# Substitutions in a minibinder against an HPt domain-containing protein

The target is an HPt domain-containing protein from Colwelliaceae.

Target sequence: MANFNGIDFDVGVSNVLGDEALFKEILVMFYQDHYLDGDKLQSAIQEKDIDSVKHIVHTLKGVACSVGAIDLFEATKVFDLAVNDDKREDFDRLFSKLSPEINRVMKGIELLLDVS

Starting minibinder: NKRLRSLQKLLRAMEEVVAKNRDPNALQTIATLLEDIIDTSAEIIKEEKDPEIREGWIELHEKFVELYEKVIEILNQ

The predicted pose of the binder on its target:
């Protein structure tokens, strides 16, 4: 279960052996690398840049799991499957489900770590 | 560069965990994060126009690659 804004803090910290300071540095990196992913994904869908869609969704799926962002991970997993099956007609609908999860996680990191 | 300094702190923290720990789940978590960092830093190097800042990113990128290779070596033992 997510502990704050879609991040299960206990899961994330356990992934790095209880090192809370390291986990917080990981969250800073995650924010800095991915806070624009929603905007970039929306643009890639609009421009029909399928390679970028695939890259953004696949990368975000992997790192969301690592940081304990379970709802975000599940949304990217569903989208990633649609990319792999070439279900392009589903991308707008799937983006509408994924974007709020990205925003929720990024807002949580902003509030917790003052990264903005 | 604040982002560059932030990643330097992360590198040192990851190096400490890798030096002290052989837990496969933690090392796999670190490996996954390193793959993302390596990809991201490669794109930053590609787009950075200031040669001094770009050189800082190249040095950091190479250290993340080195740590990644070490982690993969440990995981394959």
């Amino acid at each position: 279960m997510a502990n704050f804004n879609g991040i299960d803090f206990d899961v994330g910290v356990s992934n790095v052996l209880g090192d809370e300071a390291l986990f917080k540095e990981i969250l800073v990196m995650f924010y800095q690398d991915h806070y624009l992913d929603g905007d970039k994904l929306q643009s890639a869908i609009q421009e029909k840049d399928i390679d970028s869609v695939k890259h953004i969704v696949h990368t975000l799926k992997g790192v969301a799991c690592s940081v304990g962002a379970i709802d975000l991970f599940e949304a990217t997993k569903v989208f990633d499957l649609a990319v792999n099956d070439d279900k392009r007609e589903d991308f707008d609908r799937l983006f509408s489900k994924l974007s709020p999860e990205i925003n929720r996680v990024m807002k949580g990191i902003e509030l917790l770590l003052d990264v903005s | 560069n604040k982002r560059l300094r932030s990643l330097q702190k992360l590198l040192r923290a990851m190096e400490e965990v890798v030096a002290k720990n052989r837990d496969p789940n933690a090392l796999q978590t670190i490996a996954t994060l390193l793959e993302d960092i390596i990809d991201t830093s490669a794109e930053i190097i590609k787009e950075e126009k200031d040669p001094e800042i770009r050189e800082g990113w190249i040095e950091l990128h190479e250290k993340f690659v080195e740590l990644y290779e070490k982690v993969i070596e440990i995981l394959n033992q």

Every structure and every effect on binding described here is a computational prediction, plausible perhaps, but not a measurement.

## A26W

The A26W mutant came out behind the starting design in the prediction. In the binder's second helix, A26 had rested against target L17, a loop residue. With tryptophan there, the binder could not be placed reliably on the target, which suggests that a large ring did not fit the space occupied by a methyl group.

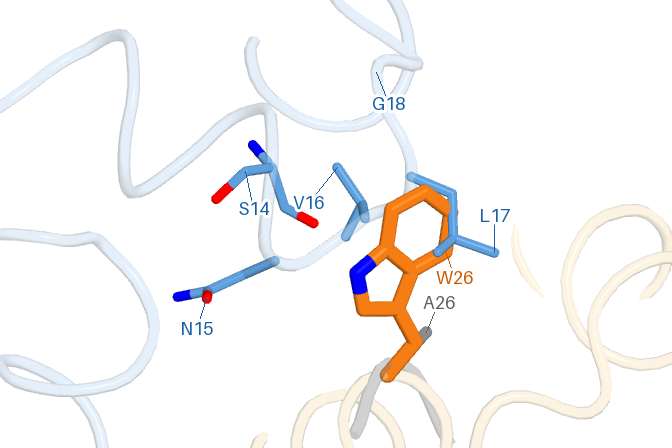
A26W, laid onto the earlier design's pose, near target N15, V16 and L17, with the old side chain in gray, the new one in orange and target residues in blue. These views use one predicted model apiece and draw its polar contacts as dashes; the discussion ignores those that don't recur across predictions.

## D23E/I37L/H61Y

Predicted binding was weaker for D23E/I37L/H61Y. Lengthening binder D23 to glutamate left this loop position only grazing target L17. In the second helix, L37 met target M29 as isoleucine had, while position 61, in the third helix, made no lasting contact with either side chain. Elsewhere, binder R3 lost its hydrogen bond to the backbone of target Q32, and binder L10 lost touch with target I26. The interface seemed to have loosened, though no single substitution could be blamed.

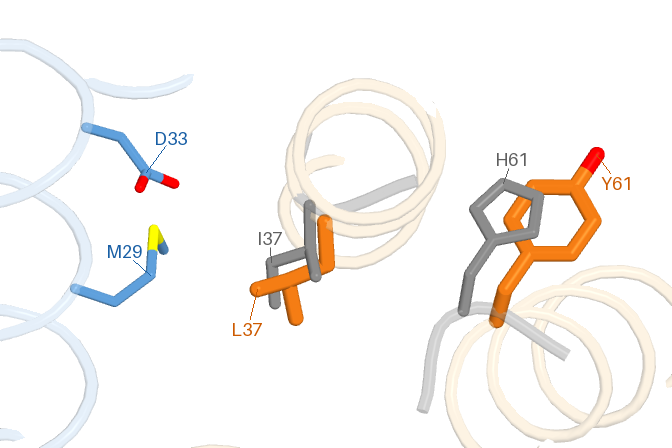
I37L and H61Y, shown with target M29 and D33.

## S6P/L7M/D36S

S6P/L7M/D36S was predicted to impair binding. Binder S6 had brushed target E25, V28 and Q32, and proline brushed only E25. M7 lay against target M29, as leucine had. In the second helix, S36 kept the aspartate's hydrogen bond to target H34, shedding both a repulsion from target D33 and a contact with target V63.

Binder R3 again lost its bond to the target Q32 backbone. Proline cannot donate a backbone hydrogen bond and may have distorted the first helix, but its effect was not isolated.

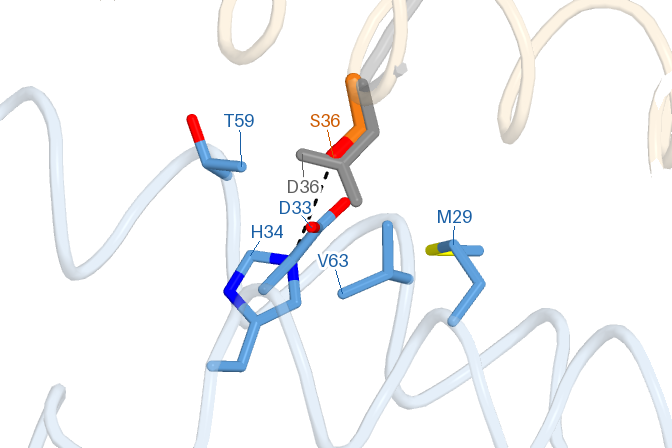
D36S beside target D33, H34 and V63.

## M14I

M14I was expected to reduce affinity. Binder M14, in the first helix, had only a faint contact with target L22, yet the mutant had no dependable binding geometry. So marginal a contact does little to explain the result.

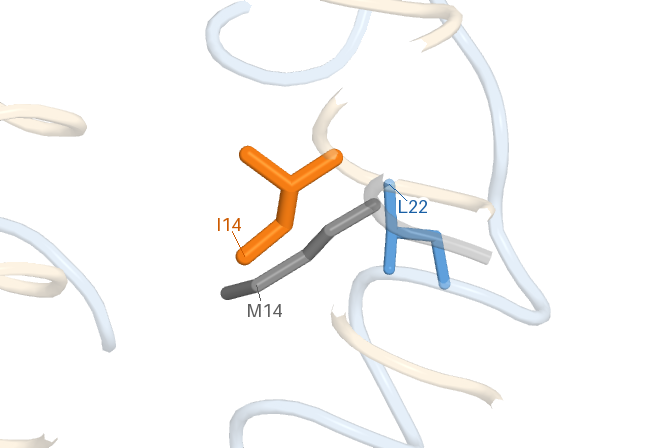
M14I next to target L22.

## L33F

With L33F, predicted binding was much weaker. Binder L33 had reached from the second helix to target I26, M29 and S66, and phenylalanine left the arrangement of the complex uncertain. The ring preserved hydrophobicity, so its greater size and flat shape were the likelier problems.

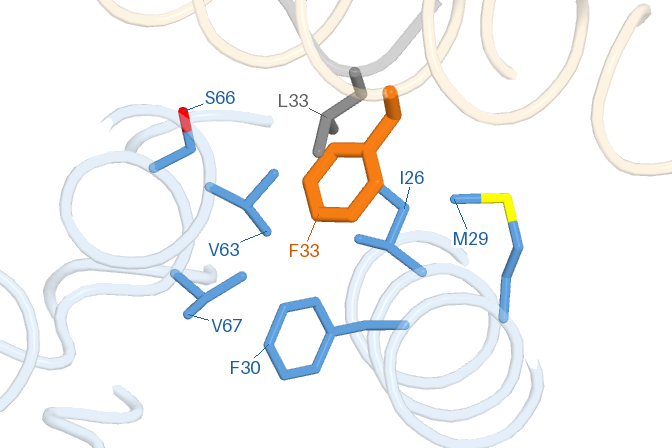
L33F among target I26, M29, V63 and S66.

## R3T

R3T fell far behind in the prediction. Near the start of the first helix, binder R3 had lain along target Q32, hydrogen-bonded to its backbone and formed a salt bridge with target D33. The mutant found no convincing placement. Short, neutral threonine presumably lacked the reach and charge to anchor this end of the helix.

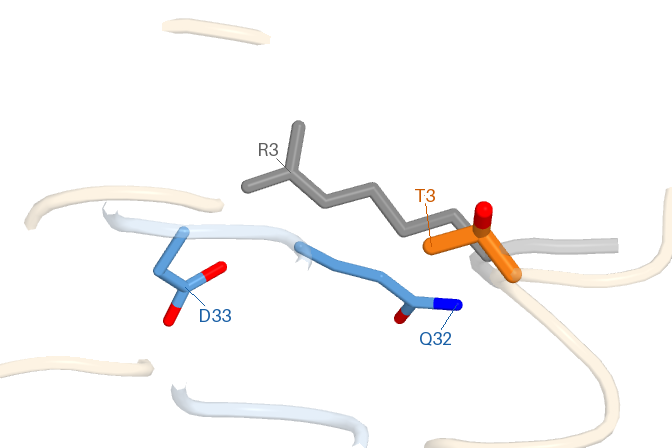
R3T with target Q32 and D33.

## L10K/D36F/I37L

The combination L10K/D36F/I37L was predicted to impair binding severely. Binder L10 had nestled against target E25, I26 and M29, binder D36 had bonded to target H34, and binder I37 had touched target M29. No trustworthy complex emerged to show what replaced these contacts. A charge on a largely hydrophobic patch and a bulky ring at a polar site were both plausible liabilities.

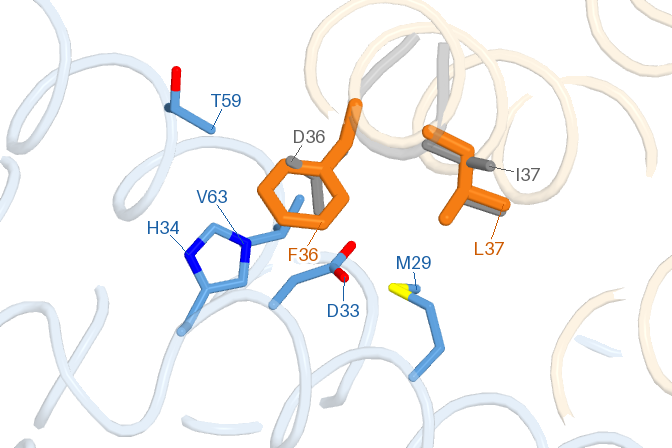
D36F and I37L, laid onto the earlier design's pose, near target M29, D33, H34 and V63.

## L33M

L33M was expected to reduce affinity sharply. The binder's leucine had fitted against target I26, M29 and S66, whereas methionine gave no well-defined binding mode. Since both a flexible chain and an aromatic ring had now fared badly here, the site appeared to select for leucine's compact, branched shape.

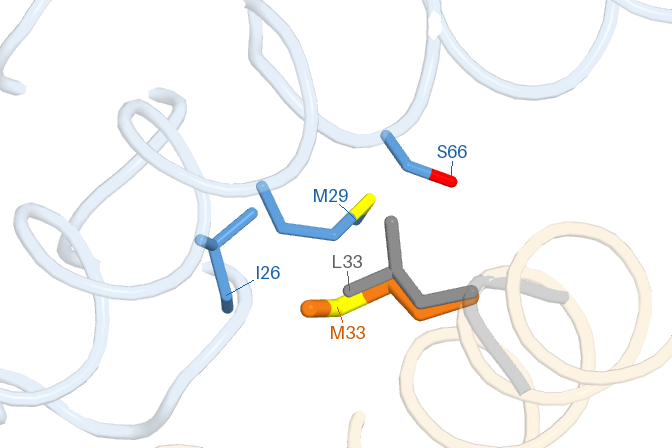
L33M, laid onto the earlier design's pose, with target I26, M29 and S66.

## K9A/N21Y/D36Y

Predicted binding was far weaker with K9A/N21Y/D36Y. Binder K9 had only skimmed target E25, binder N21 had leaned on target L17 from the loop, and binder D36 had bonded to target H34. The mutant's position on the target was unresolved. Crowding by either tyrosine could have contributed, as could removing a positive charge near target E25.

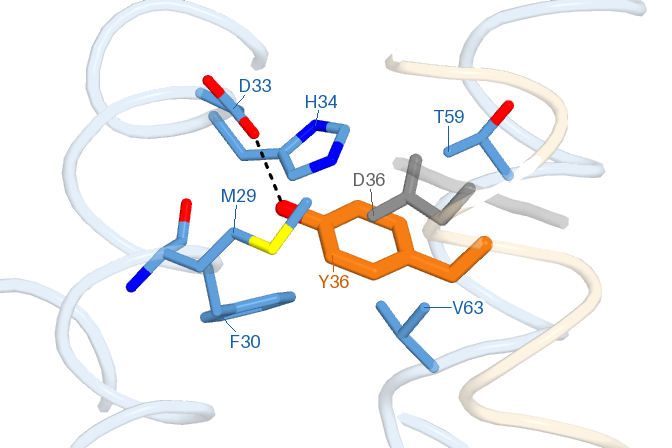
D36Y among target M29, D33, H34 and V63.

## K9Q/M14S/I37D

K9Q/M14S/I37D also finished far behind in the prediction. Binder K9 and M14 had made only light contacts, with target E25 and L22 respectively, while binder I37 had sat against target M29. The mutant could not be docked with any certainty. I37D was a natural suspect, because it put a negative charge by a hydrophobic side chain and near target D33, but it was not tried alone.

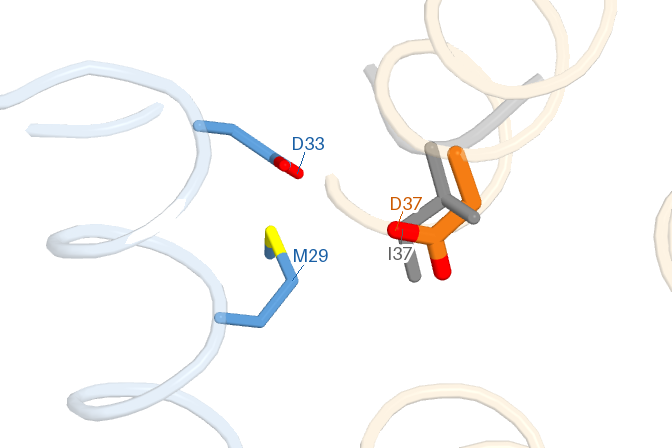
I37D near target M29 and D33.

## D36M

On its own, D36M was predicted to impair binding greatly. Binder D36 had hydrogen-bonded to target H34 and touched target V63, at the price of lying near the like charge of target D33. Methionine removed that charge, yet no reliable complex formed. Together with the phenylalanine and tyrosine mutants, this suggested a site that needed a short hydrogen-bonding side chain. The starting design was still the incumbent.

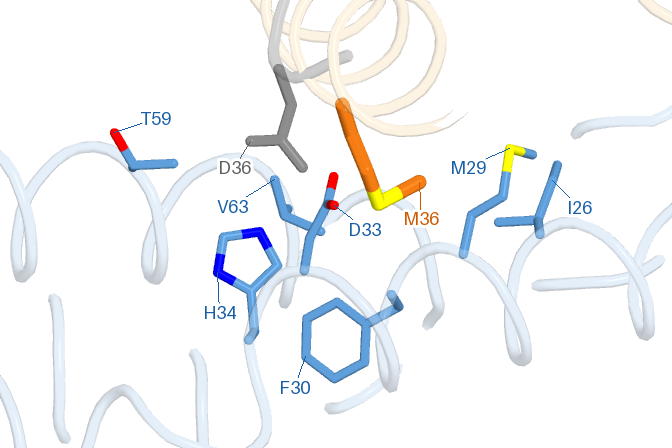
D36M surrounded by target M29, D33, H34 and V63.

## A13L/T29V/D36S

A13L/T29V/D36S was expected to enhance affinity substantially, and it became the incumbent. In the first helix, binder A13 had touched only target L22, and leucine extended the contact to target E25. In the second, valine kept binder T29's contact with target N15 and added target S66. Binder S36 held the hydrogen bond to target H34 without the repulsion from target D33, though it gave up target V63. Binder L33 picked up V63 and lost target M29.

Broader packing and relief of a charge conflict probably worked together. D36S had also appeared in a mutant that came out behind, so it did not guarantee a gain. All three substitutions were carried forward.

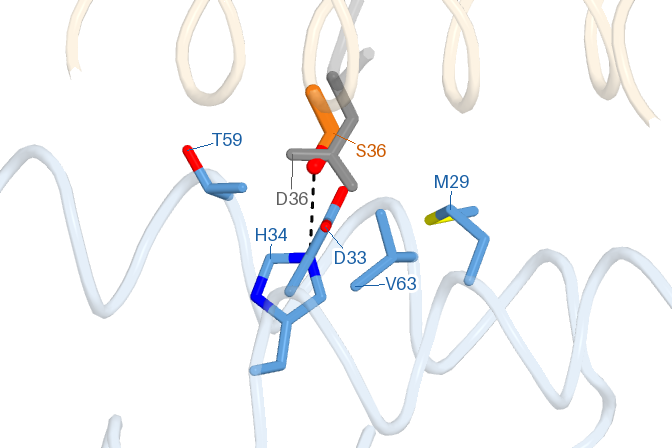
D36S with target D33, H34, T59 and V63.

## L7R

Adding L7R made predicted binding stronger. Binder L7, in the first helix, had simply packed against target M29. Arginine preserved that contact while adding a hydrogen bond to target Q32 and a salt bridge with target D33. Its long aliphatic stem and polar tip seemed well matched to a place where hydrophobic surface bordered polar residues. This mutant became the incumbent.

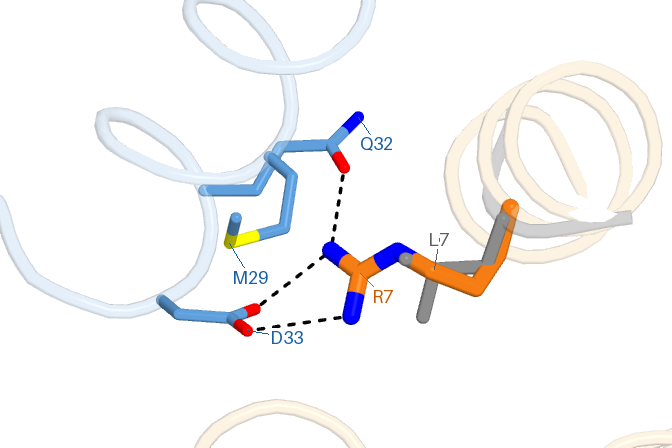
L7R alongside target M29, Q32 and D33.

## R7F/L13F/D23E

R7F/L13F/D23E trailed the incumbent by a wide margin in the prediction. Binder R7 had engaged target M29, Q32 and D33, binder L13 had covered target L22 and E25, and binder D23 had touched target L17. The mutant settled into no credible pose. Phenylalanine could not have reproduced arginine's polar bonds, although the other substitutions may have shared the blame.

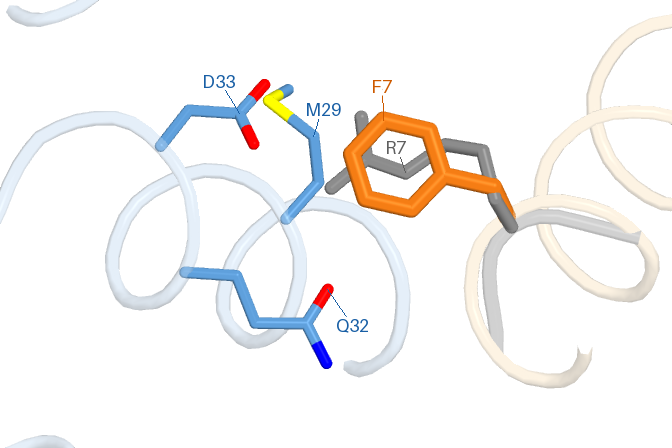
R7F, laid onto the earlier design's pose, with target M29, Q32 and D33.

## T32I

T32I left predicted binding essentially unchanged. At this position in the binder's second helix, threonine and isoleucine both lay against target G62, suggesting that the hydroxyl was dispensable. Binder K2 gained a salt bridge with target D114 and a hydrogen bond to the backbone of target S116, but these contacts at the target's C-terminus brought no evident benefit. The incumbent kept its threonine.

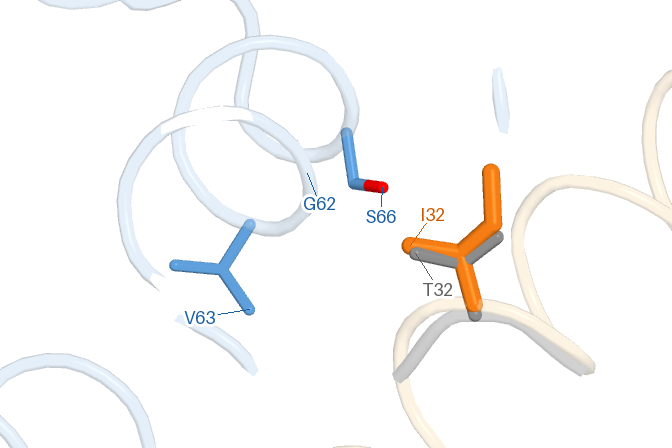
T32I near target G62, V63 and S66.

## R3H/L10M/L33F

R3H/L10M/L33F was expected to reduce affinity considerably. Binder H3 still touched and hydrogen-bonded to target Q32, but lacked arginine's bond to its backbone and the salt bridge with target D33. Binder M10 retained leucine's contacts, and binder F33 kept target I26 and S66 while exchanging V63 for V67.

Elsewhere, binder S6 bonded to target E25, binder M14 met target L22 and I26, and binder V29 lost target S66. The new contacts evidently did not compensate, in keeping with the earlier single substitutions at binder positions 3 and 33.

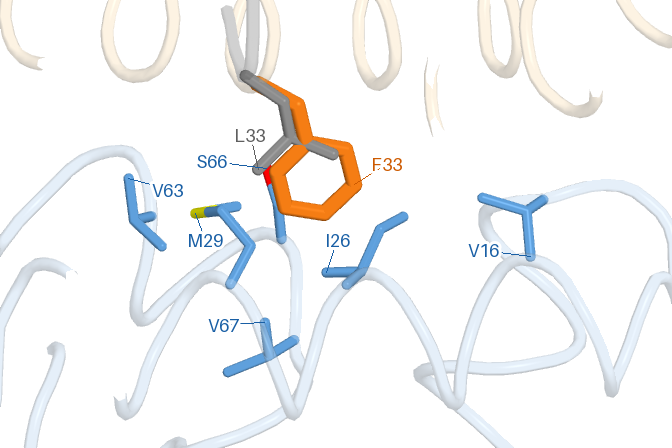
L33F among target I26, V63, S66 and V67.

## R7Q

R7Q came out about level with the incumbent in the prediction and was not adopted. The binder's glutamine gave up arginine's contacts with target M29 and Q32 and replaced the salt bridge to target D33 with a hydrogen bond. A polar link to D33 may therefore have mattered more than a positive charge at this position.

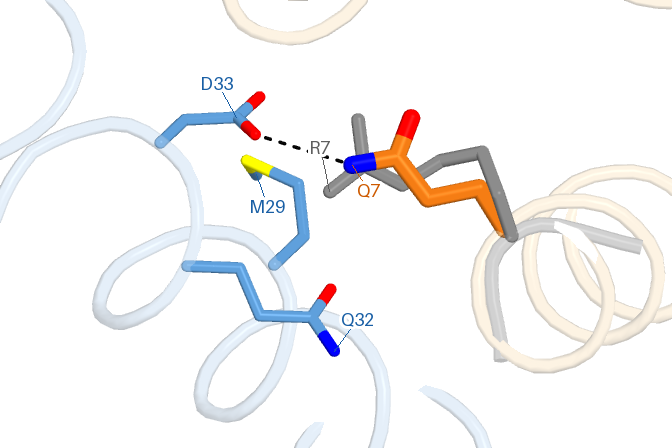
R7Q with target M29, Q32 and D33.

## S6T/R7Y/L10M

For S6T/R7Y/L10M, predicted binding was much weaker. Binder T6 pressed against target V28 and M29, where serine had made only glancing contacts. Y7 kept target M29 and both touched and hydrogen-bonded to target D33, but lost the salt bridge and the bond to target Q32. M10 added target L22 to leucine's contacts.

The rest of the first helix rearranged its contacts. Binder R3 let go of target Q32, binder L13 traded target E25 for A21, binder M14 met target L22, and binder E16 came near the like charge of target D19. The extra bulk may have displaced the helix, in which case a bond to target D33 was not enough to offset the shift.

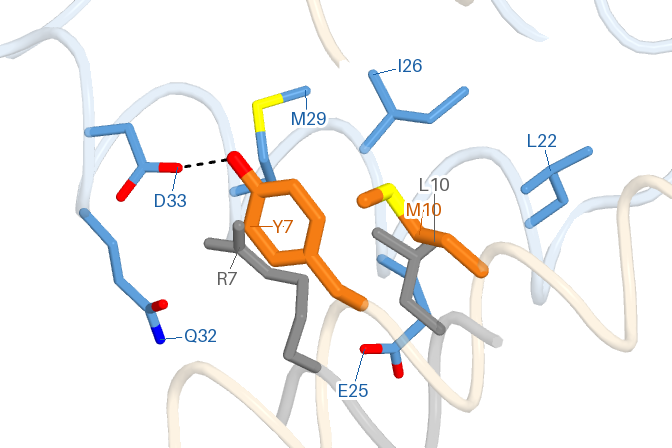
L10M and R7Y facing target L22, E25, I26, M29, Q32 and D33.

## L13A/N21D/D23I

L13A/N21D/D23I was predicted to impair binding. Returning binder position 13 to alanine kept target L22 but lost target E25. In the binder's loop, D21 and I23 both stayed against target L17, like the residues they replaced. The lost contact supported a role for L13, although the loop substitutions could also have contributed.

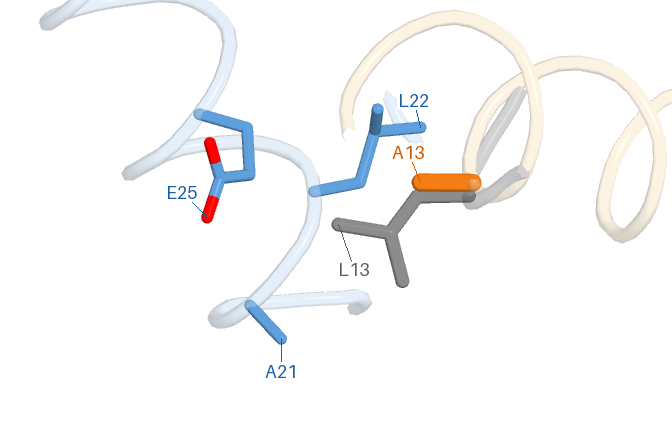
L13A beside target A21, L22 and E25.

## The final design

The best design overall carried L7R/A13L/T29V/D36S, and its predicted binding was far stronger than that of the starting design. Its interface was modelled with confidence and also included a salt bridge from binder K9 to target E25, and binder V17 resting on target D19 and L22.

Final sequence: NKRLRSRQKLLRLMEEVVAKNRDPNALQVIATLLESIIDTSAEIIKEEKDPEIREGWIELHEKFVELYEKVIEILNQ

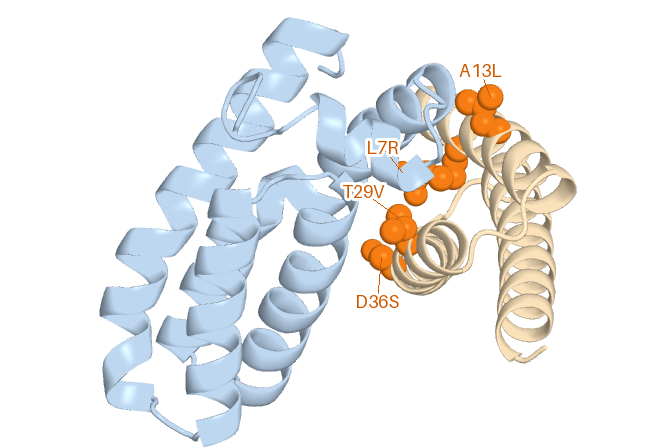
The whole final complex, with the target in pale blue, the binder in pale orange and the side chains that differ from the start as orange spheres.

## What the predictions favor against this target

The predictions favored aliphatic side chains over the target's L22, I26, M29 and V63, supplied by binder L10, L13, L33 and I37. Shape mattered particularly at position 33, where neither phenylalanine nor methionine could stand in for leucine. Valine at binder position 29, against target N15 and S66, belonged to the best combination, though it was never tested alone.

At target Q32 and D33, the predictions favored long polar side chains: arginine at binder position 3, and arginine or glutamine at position 7. Binder position 36 was best served by a short hydrogen-bonding partner for target H34, with neutral serine avoiding the charge of target D33. Position 26 did better with alanine than tryptophan against target L17, and position 14 with methionine than isoleucine, while position 32 accepted threonine or isoleucine.

The predictions argued against bulk at binder positions 26 and 36 and against shortening R3. With less certainty, since the evidence came from combined substitutions, they also disfavored charges at positions 10 and 37, proline in the first helix and aromatic rings at position 7. Added contacts were not enough when they came at the expense of the polar anchor on target Q32 and D33.